Researcher: The target is a GNAT family N-acetyltransferase from Pseudomonas: MPTFELHAAQRDDWPCLDNLLQFYLHDLSQWLPLPLGAHGLFAMQSMEPYWRAAGTLPWLIRVDGQLVGFVTQDQQRRVAGAQYNLGYLFICRGWRRQGLGRAVVKQLLERYSGPWQVLHLEANRPARLFWSQVLEQLSGQPCLGQPCEADGYPATLYLCPGLPSSSTT

The starting binder is this nanobody, numbered sequentially along the chain: EVQLVESGGGVVQPGGSLRLSCAASGFTFSLYLMSWVRQAPGKGPEWVSSIYGFEDNTLYADSVKGRFTISRDNSKNTLYLQMNSLRPEDTALYYCAKEDSLTGALTYSSQGTLVTVSS

The predicted pose of the binder on its target:
Amino acid sequence: MPTFELHAAQRDDWPCLDNLLQFYLHDLSQWLPLPLGAHGLFAMQSMEPYWRAAGTLPWLIRVDGQLVGFVTQDQQRRVAGAQYNLGYLFICRGWRRQGLGRAVVKQLLERYSGPWQVLHLEANRPARLFWSQVLEQLSGQPCLGQPCEADGYPATLYLCPGLPSSSTT
Amino acid sequence: EVQLVESGGGVVQPGGSLRLSCAASGFTFSLYLMSWVRQAPGKGPEWVSSIYGFEDNTLYADSVKGRFTISRDNSKNTLYLQMNSLRPEDTALYYCAKEDSLTGALTYSSQGTLVTVSS
């Protein structure tokens, strides 16, 4: 598993996050009908409200100084009972399947006491396998997903209580 | 079946005030971030303000801070924008929008409400 750093994104990094989000949306289009706009980008307005919202922490993920992805934690998309929502997690395809995503999530959950919310589309089976395993390992107990809907699509919601033994950081 | 219908636009002199409303249906209003976005003639869309469903956590574009106040009434599924000290550069078509939780994309109202600030 490669050594990585999480760098808190600054205002000057927001265009970079917008670009990385396009790659995330391309992956998501496997399960959602996401049309391209006239300029070849997925049609969306500026994400500035999300990047600057109180309680939102966008992180750039770097390996040996090289940008490889991003992750966000937020509070604006949570349901009752959650302290944090894991908003986006994206790792460039060449860096996947090396344990990096799991290690990033572990570091966030150790630094920020829960409860944490995670939501993924039901059709996204790789996400189901990833989240169910990661959340069980980190919480020390099974974290069963609950069926729900997100924007009219079937989804799975996890509410993971705080970590029992990692309060030191 | 998301529906967003705004009202409250009109013609007003500089320094005047208007209050925009946006009636929402087809989704659980209280769970979603809601925004106002405006489009001036010949310009691209400009984000104005956003408000989260939990807590009165609000955000404003620098150009409107201190003059505009966003609010919501979750019991009435209604979003508001109080616009004070209006200036000619606030002239625009104003849309309300719902943030999609999966993508971050905005679903806009179809019509918009026109605000014209002129003497």

Modeller: All structures and effects on binding given here are computed predictions, not laboratory measurements.

Researcher: Does the candidate with binder substitutions F54L and L102K bind more tightly or more loosely than the start?

Modeller: More loosely, by prediction. Position 54 loses an aromatic ring, and position 102 trades a hydrophobic side chain for a charged one. Neither design docks reliably, so contacts cannot explain the drop. The start remains the running best.

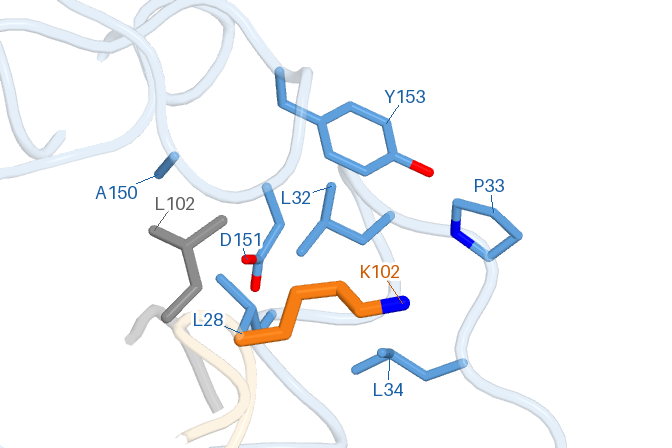
L102K near target Leu32, Ala150 and Asp151, with the old side chain in gray, the new one in orange and target residues in blue. These views use one predicted model apiece and draw its polar contacts as dashes; a bond that most other predictions lack is treated as absent in the text.

Researcher: Is Y52F enhancing, neutral or detrimental for affinity?

Modeller: Detrimental in the model. Binder position 52 keeps its ring and loses its hydroxyl, but with both poses uncertain, no particular interaction can be blamed.

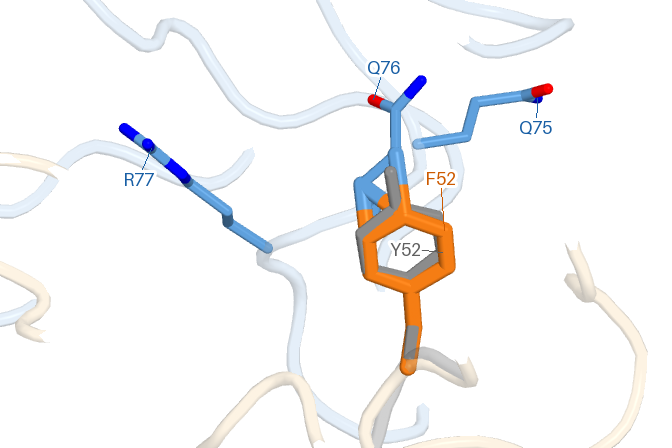
Y52F near target Gln75, Gln76 and Arg77, with the old binder laid onto the new pose.

Researcher: Does the Y52S candidate lose affinity?

Modeller: No, predicted affinity is about the same. Serine drops the ring and retains a hydroxyl, which might suggest that polarity matters here, but the binder still has no dependable placement. The start stays the running best.

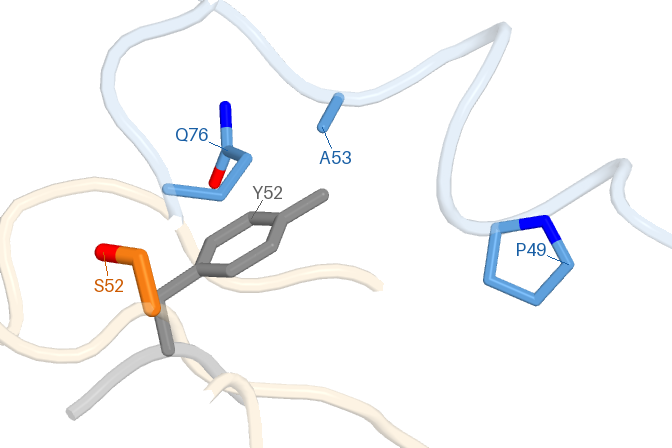
Y52S near target Pro49, Ala53 and Gln76.

Researcher: Does Y52S together with L102D help, hurt or make no difference?

Modeller: It hurts predicted binding. Since Y52S alone is neutral, suspicion falls on the carboxylate replacing binder Leu102, although there is no trustworthy pose to show why.

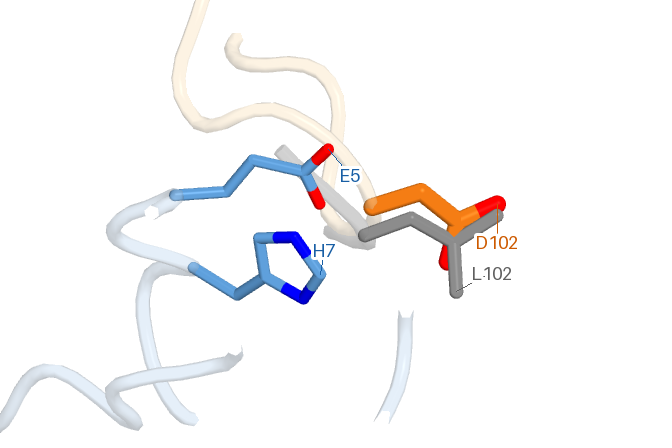
L102D near target Glu5 and His7, with the old binder laid onto the new pose.

Researcher: Does D100S raise binding?

Modeller: It does, by prediction. The binder now takes a well-defined pose, with its Ser100 hydrogen-bonded to target Asp151. The original aspartate probably repels that carboxylate, whereas a small neutral hydroxyl can donate a hydrogen bond to it. This candidate becomes the running best.

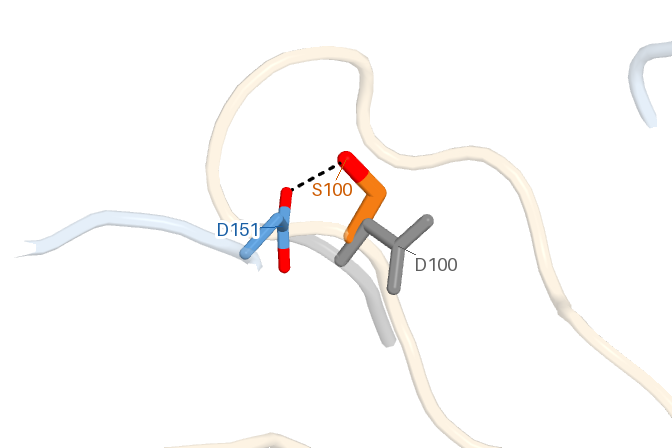
D100S beside target Asp151.

Researcher: Is adding L31N and L106Y favourable or unfavourable?

Modeller: Strongly favourable in the model. Binder position 31 has no consistent target contact as either leucine or asparagine. Binder Tyr106, like the leucine before it, rests against target Gln45 and makes a backbone hydrogen bond to it. These unchanged contacts do not explain the gain, and neither substitution can be credited alone. Both join D100S in the running best.

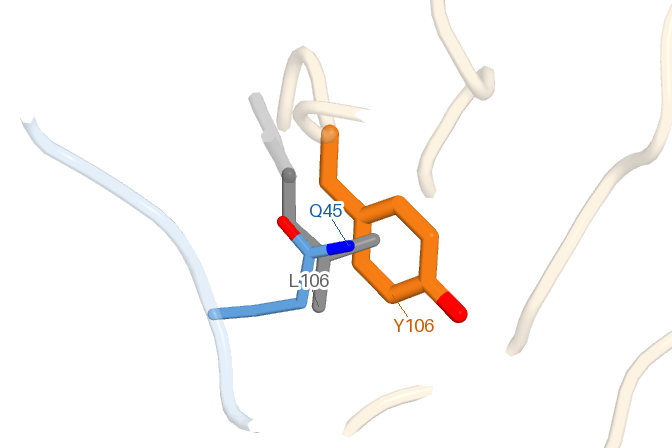
L106Y beside target Gln45.

Researcher: With Y52H and L102Y, is binding tighter or looser than for the running best?

Modeller: It is predicted to be far looser. In the running best, binder Tyr52 lies against target Gln76. Binder Leu102 nestles among target Leu32, Leu121, Ala150, Asp151 and Tyr153, with a backbone hydrogen bond to Asp151. After the substitutions, the pose becomes uncertain. Tyrosine may be too bulky for that largely hydrophobic pocket, but the histidine could also contribute.

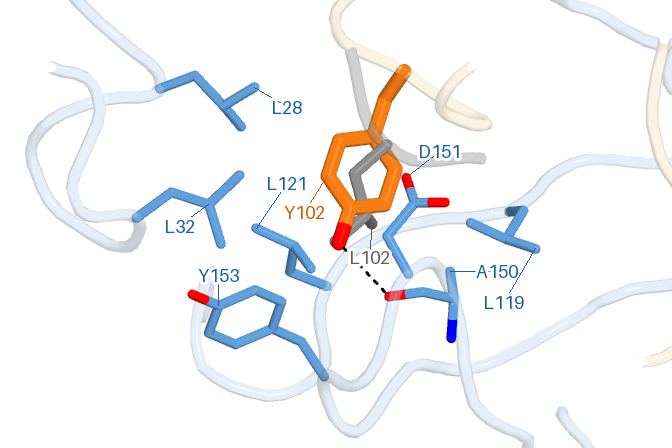
L102Y among target Leu32, Leu121, Ala150, Asp151 and Tyr153.

Researcher: How would you classify Y32K: enhancing, neutral or detrimental?

Modeller: Highly detrimental to computed affinity. Binder Tyr32 hydrogen-bonds to the backbone of target Asp151, while lysine finds no steady partner. Elsewhere, binder Leu102 leaves target Leu32, binder Ala105 leaves target Met44, and binder Tyr106 loses its backbone bond to target Gln45. New contacts form with target Pro49, Arg52 and Ala53, suggesting that the binder shifts without the tyrosine to anchor it.

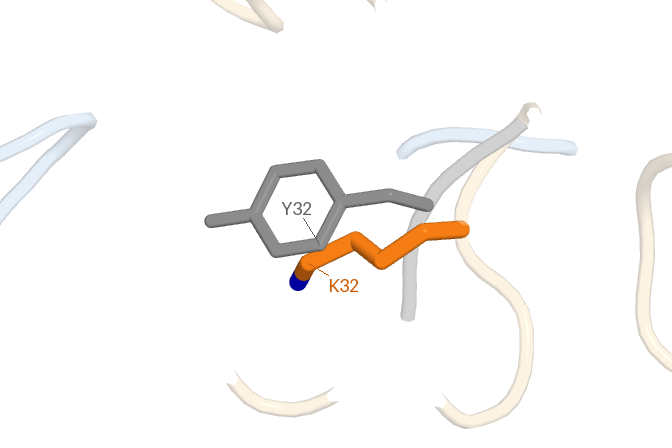
Y32K, with the old binder laid onto the new pose and no target residue close enough to draw.

Researcher: Does K98R cost affinity?

Modeller: Yes, a great deal of predicted affinity is lost. Both lysine and arginine form a salt bridge with target Asp151, but binder Gly104 and Tyr106 lose their backbone bonds to target Gln45. Gly104 bonds to target Tyr88 instead, and binder Trp47 meets target Arg52. The larger guanidinium group seems to preserve the charge pairing at the price of displacing the loop that follows.

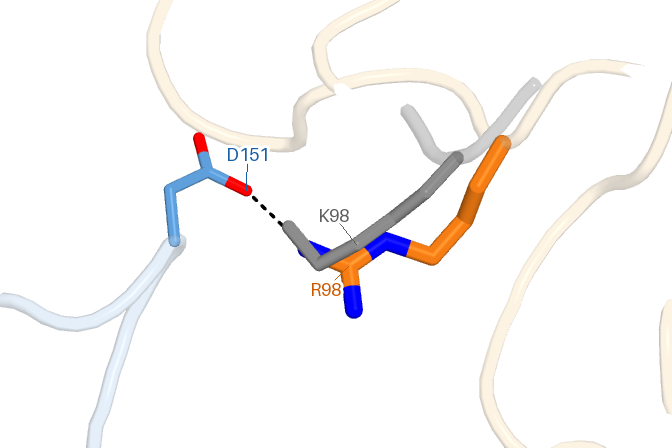
K98R beside target Asp151.

Researcher: How do you rate Y32H with A105T: helpful, harmful or neutral?

Modeller: Very harmful in the prediction. The running best has binder Tyr32 bonded to the backbone of target Asp151 and binder Ala105 against target Met44, whereas this candidate cannot be placed reliably. Histidine may be too short for the bond, or branched threonine may crowd the methionine; the two effects cannot be separated.

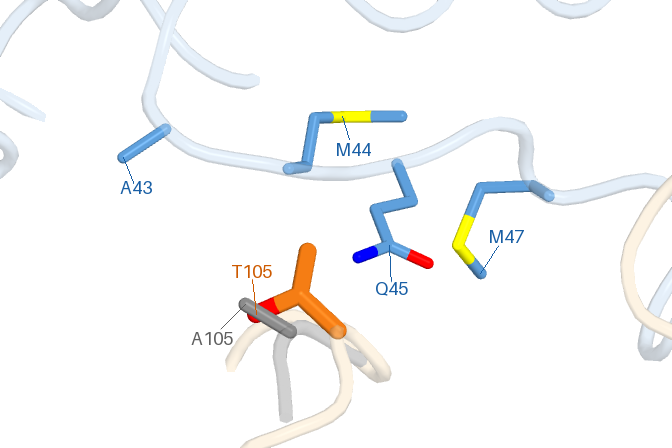
A105T near target Ala43, Met44, Gln45 and Met47.

Researcher: Does Y106T raise binding?

Modeller: It doesn't; modelled binding falls sharply. Binder Tyr106 lies along target Gln45 and makes a backbone hydrogen bond to it, but with threonine no clear pose emerges. Threonine could make the same backbone bond in principle, so its short, branched side chain may pack poorly or alter the loop's shape.

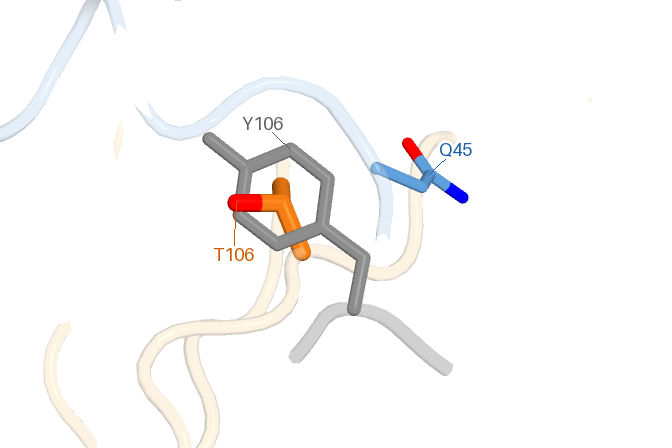
Y106T beside target Gln45.

Researcher: Is T103Y favourable or unfavourable?

Modeller: Very unfavourable, by prediction. Binder Thr103 fits against target Leu25 and Leu34, with a backbone hydrogen bond to target Tyr88. With tyrosine, the docking becomes unreliable, plausibly because a space suited to threonine cannot hold an aromatic ring.

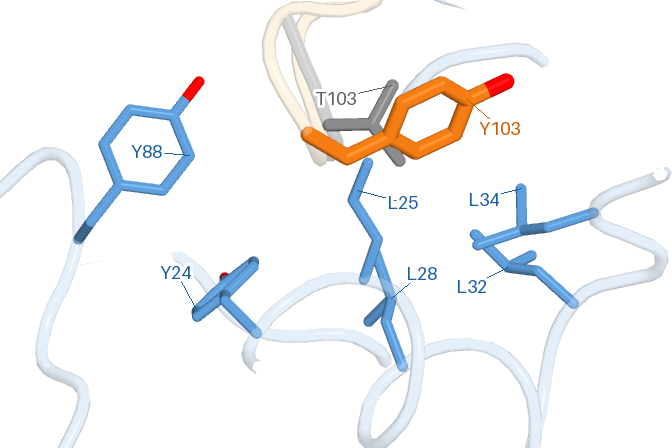
T103Y among target Tyr24, Leu25, Leu34 and Tyr88.

Researcher: Does the S101L candidate bind more tightly or more loosely than the running best?

Modeller: Far more tightly, the model predicts. Binder Ser101 offers only a backbone hydrogen bond to target Asp151. Leucine keeps it and adds packing against target Arg77, Val79, Leu119 and Ala150, probably burying nonpolar surface that serine leaves uncovered. Binder Asn31 also gains contact with target Val79, and binder Phe54 with target Gly81. S101L is carried into the running best.

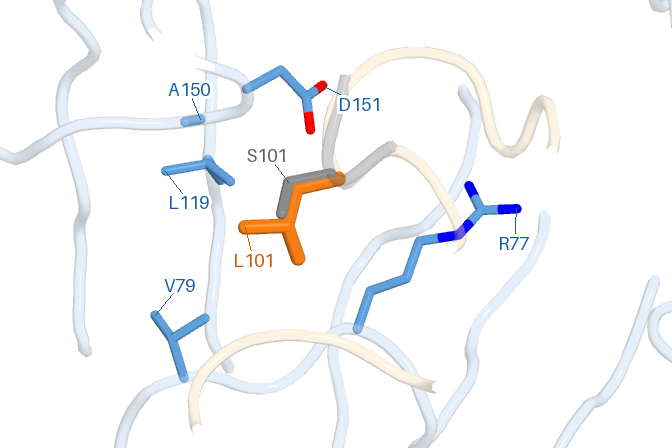
S101L among target Arg77, Val79, Leu119, Ala150 and Asp151.

Researcher: Is Y32V enhancing, neutral or detrimental?

Modeller: Severely detrimental to expected affinity. Binder Tyr32 now presses against target Asp151 as well as bonding to its backbone. Valine makes no lasting contact, and binder Leu101 loses touch with target Arg77. Together with the lysine result, this suggests that the position needs tyrosine's rigid reach and terminal hydroxyl.

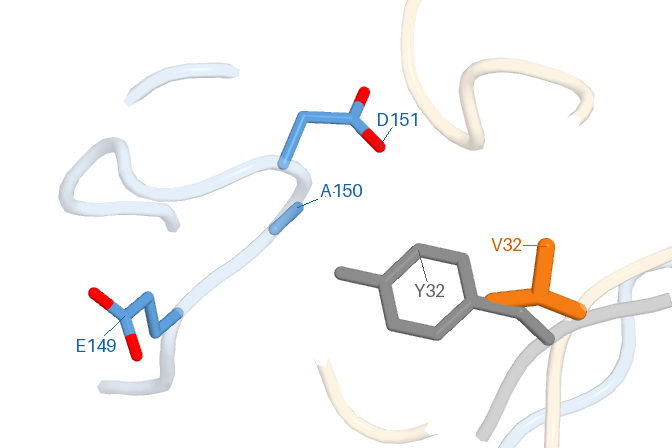
Y32V near target Glu149, Ala150 and Asp151.

Researcher: Does the candidate with E99Y and Y106H lose affinity?

Modeller: Yes, the predicted loss is large. Binder Glu99 lies against target Arg77 in a salt bridge. Tyrosine gives that up, instead touching target Met47, Tyr50 and Gln76 and hydrogen-bonding to target Tyr88. Binder His106 still touches target Gln45 but lacks the backbone bond. Binder Asn31, Leu33 and Phe54 also lose their respective contacts with target Val79, Gln76 and Gly81, while others form with target Arg52, Ala53 and Arg78. The new contacts apparently fail to compensate, though either substitution could be responsible.

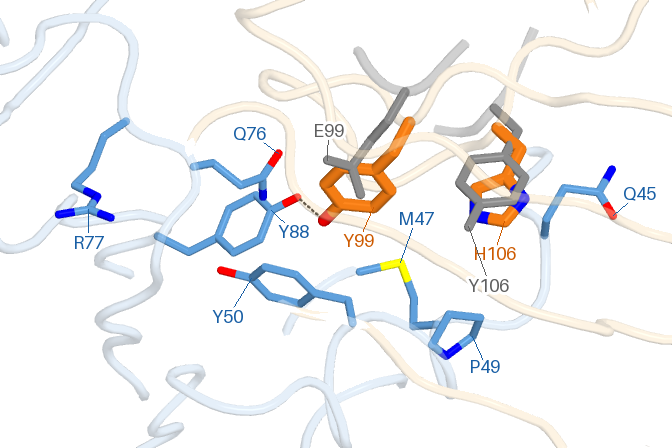
E99Y and Y106H near target Gln45, Met47, Tyr50, Gln76, Arg77 and Tyr88.

Researcher: Which design is best overall?

Modeller: The one carrying L31N, D100S, S101L and L106Y. It has a confidently modelled interface and is predicted to bind far better than the start: EVQLVESGGGVVQPGGSLRLSCAASGFTFSNYLMSWVRQAPGKGPEWVSSIYGFEDNTLYADSVKGRFTISRDNSKNTLYLQMNSLRPEDTALYYCAKESLLTGAYTYSSQGTLVTVSS

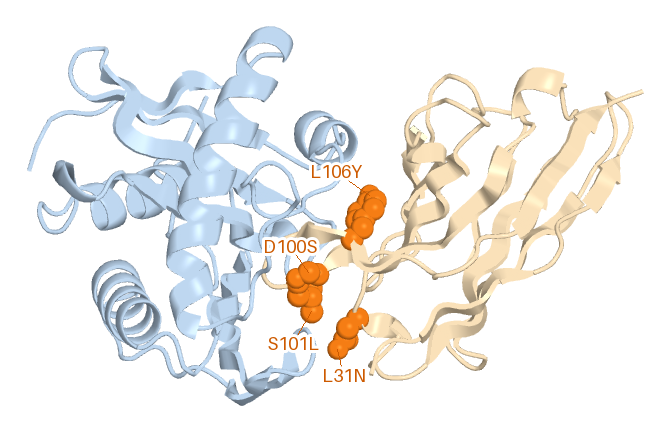
The whole final complex, with the target in pale blue, the binder in pale orange and the side chains that differ from the start as orange spheres.

Researcher: What does this target want from a binder?

Modeller: The predictions favour surrounding target Asp151 with complementary partners: a salt bridge from binder Lys98, hydrogen bonds from Tyr32 and Ser100, and backbone bonds from positions 101 and 102. They favour leucine at both 101 and 102 to cover the neighbouring hydrophobic surfaces, followed by compact Thr103, Gly104 and Ala105, then Tyr106 against target Gln45. Binder Glu55 and Glu99 pair with target Arg78 and Arg77 respectively, while the binder's aromatic Tyr52 and Phe54 lie along the same target loop.

They disfavour an acid at binder position 100, arginine at 98, a bulky ring at 103, threonine at 106 and the replacements tried for Tyr32. Charged or larger residues at 102 and the loss of Glu99 also look risky, although that evidence comes only from paired substitutions.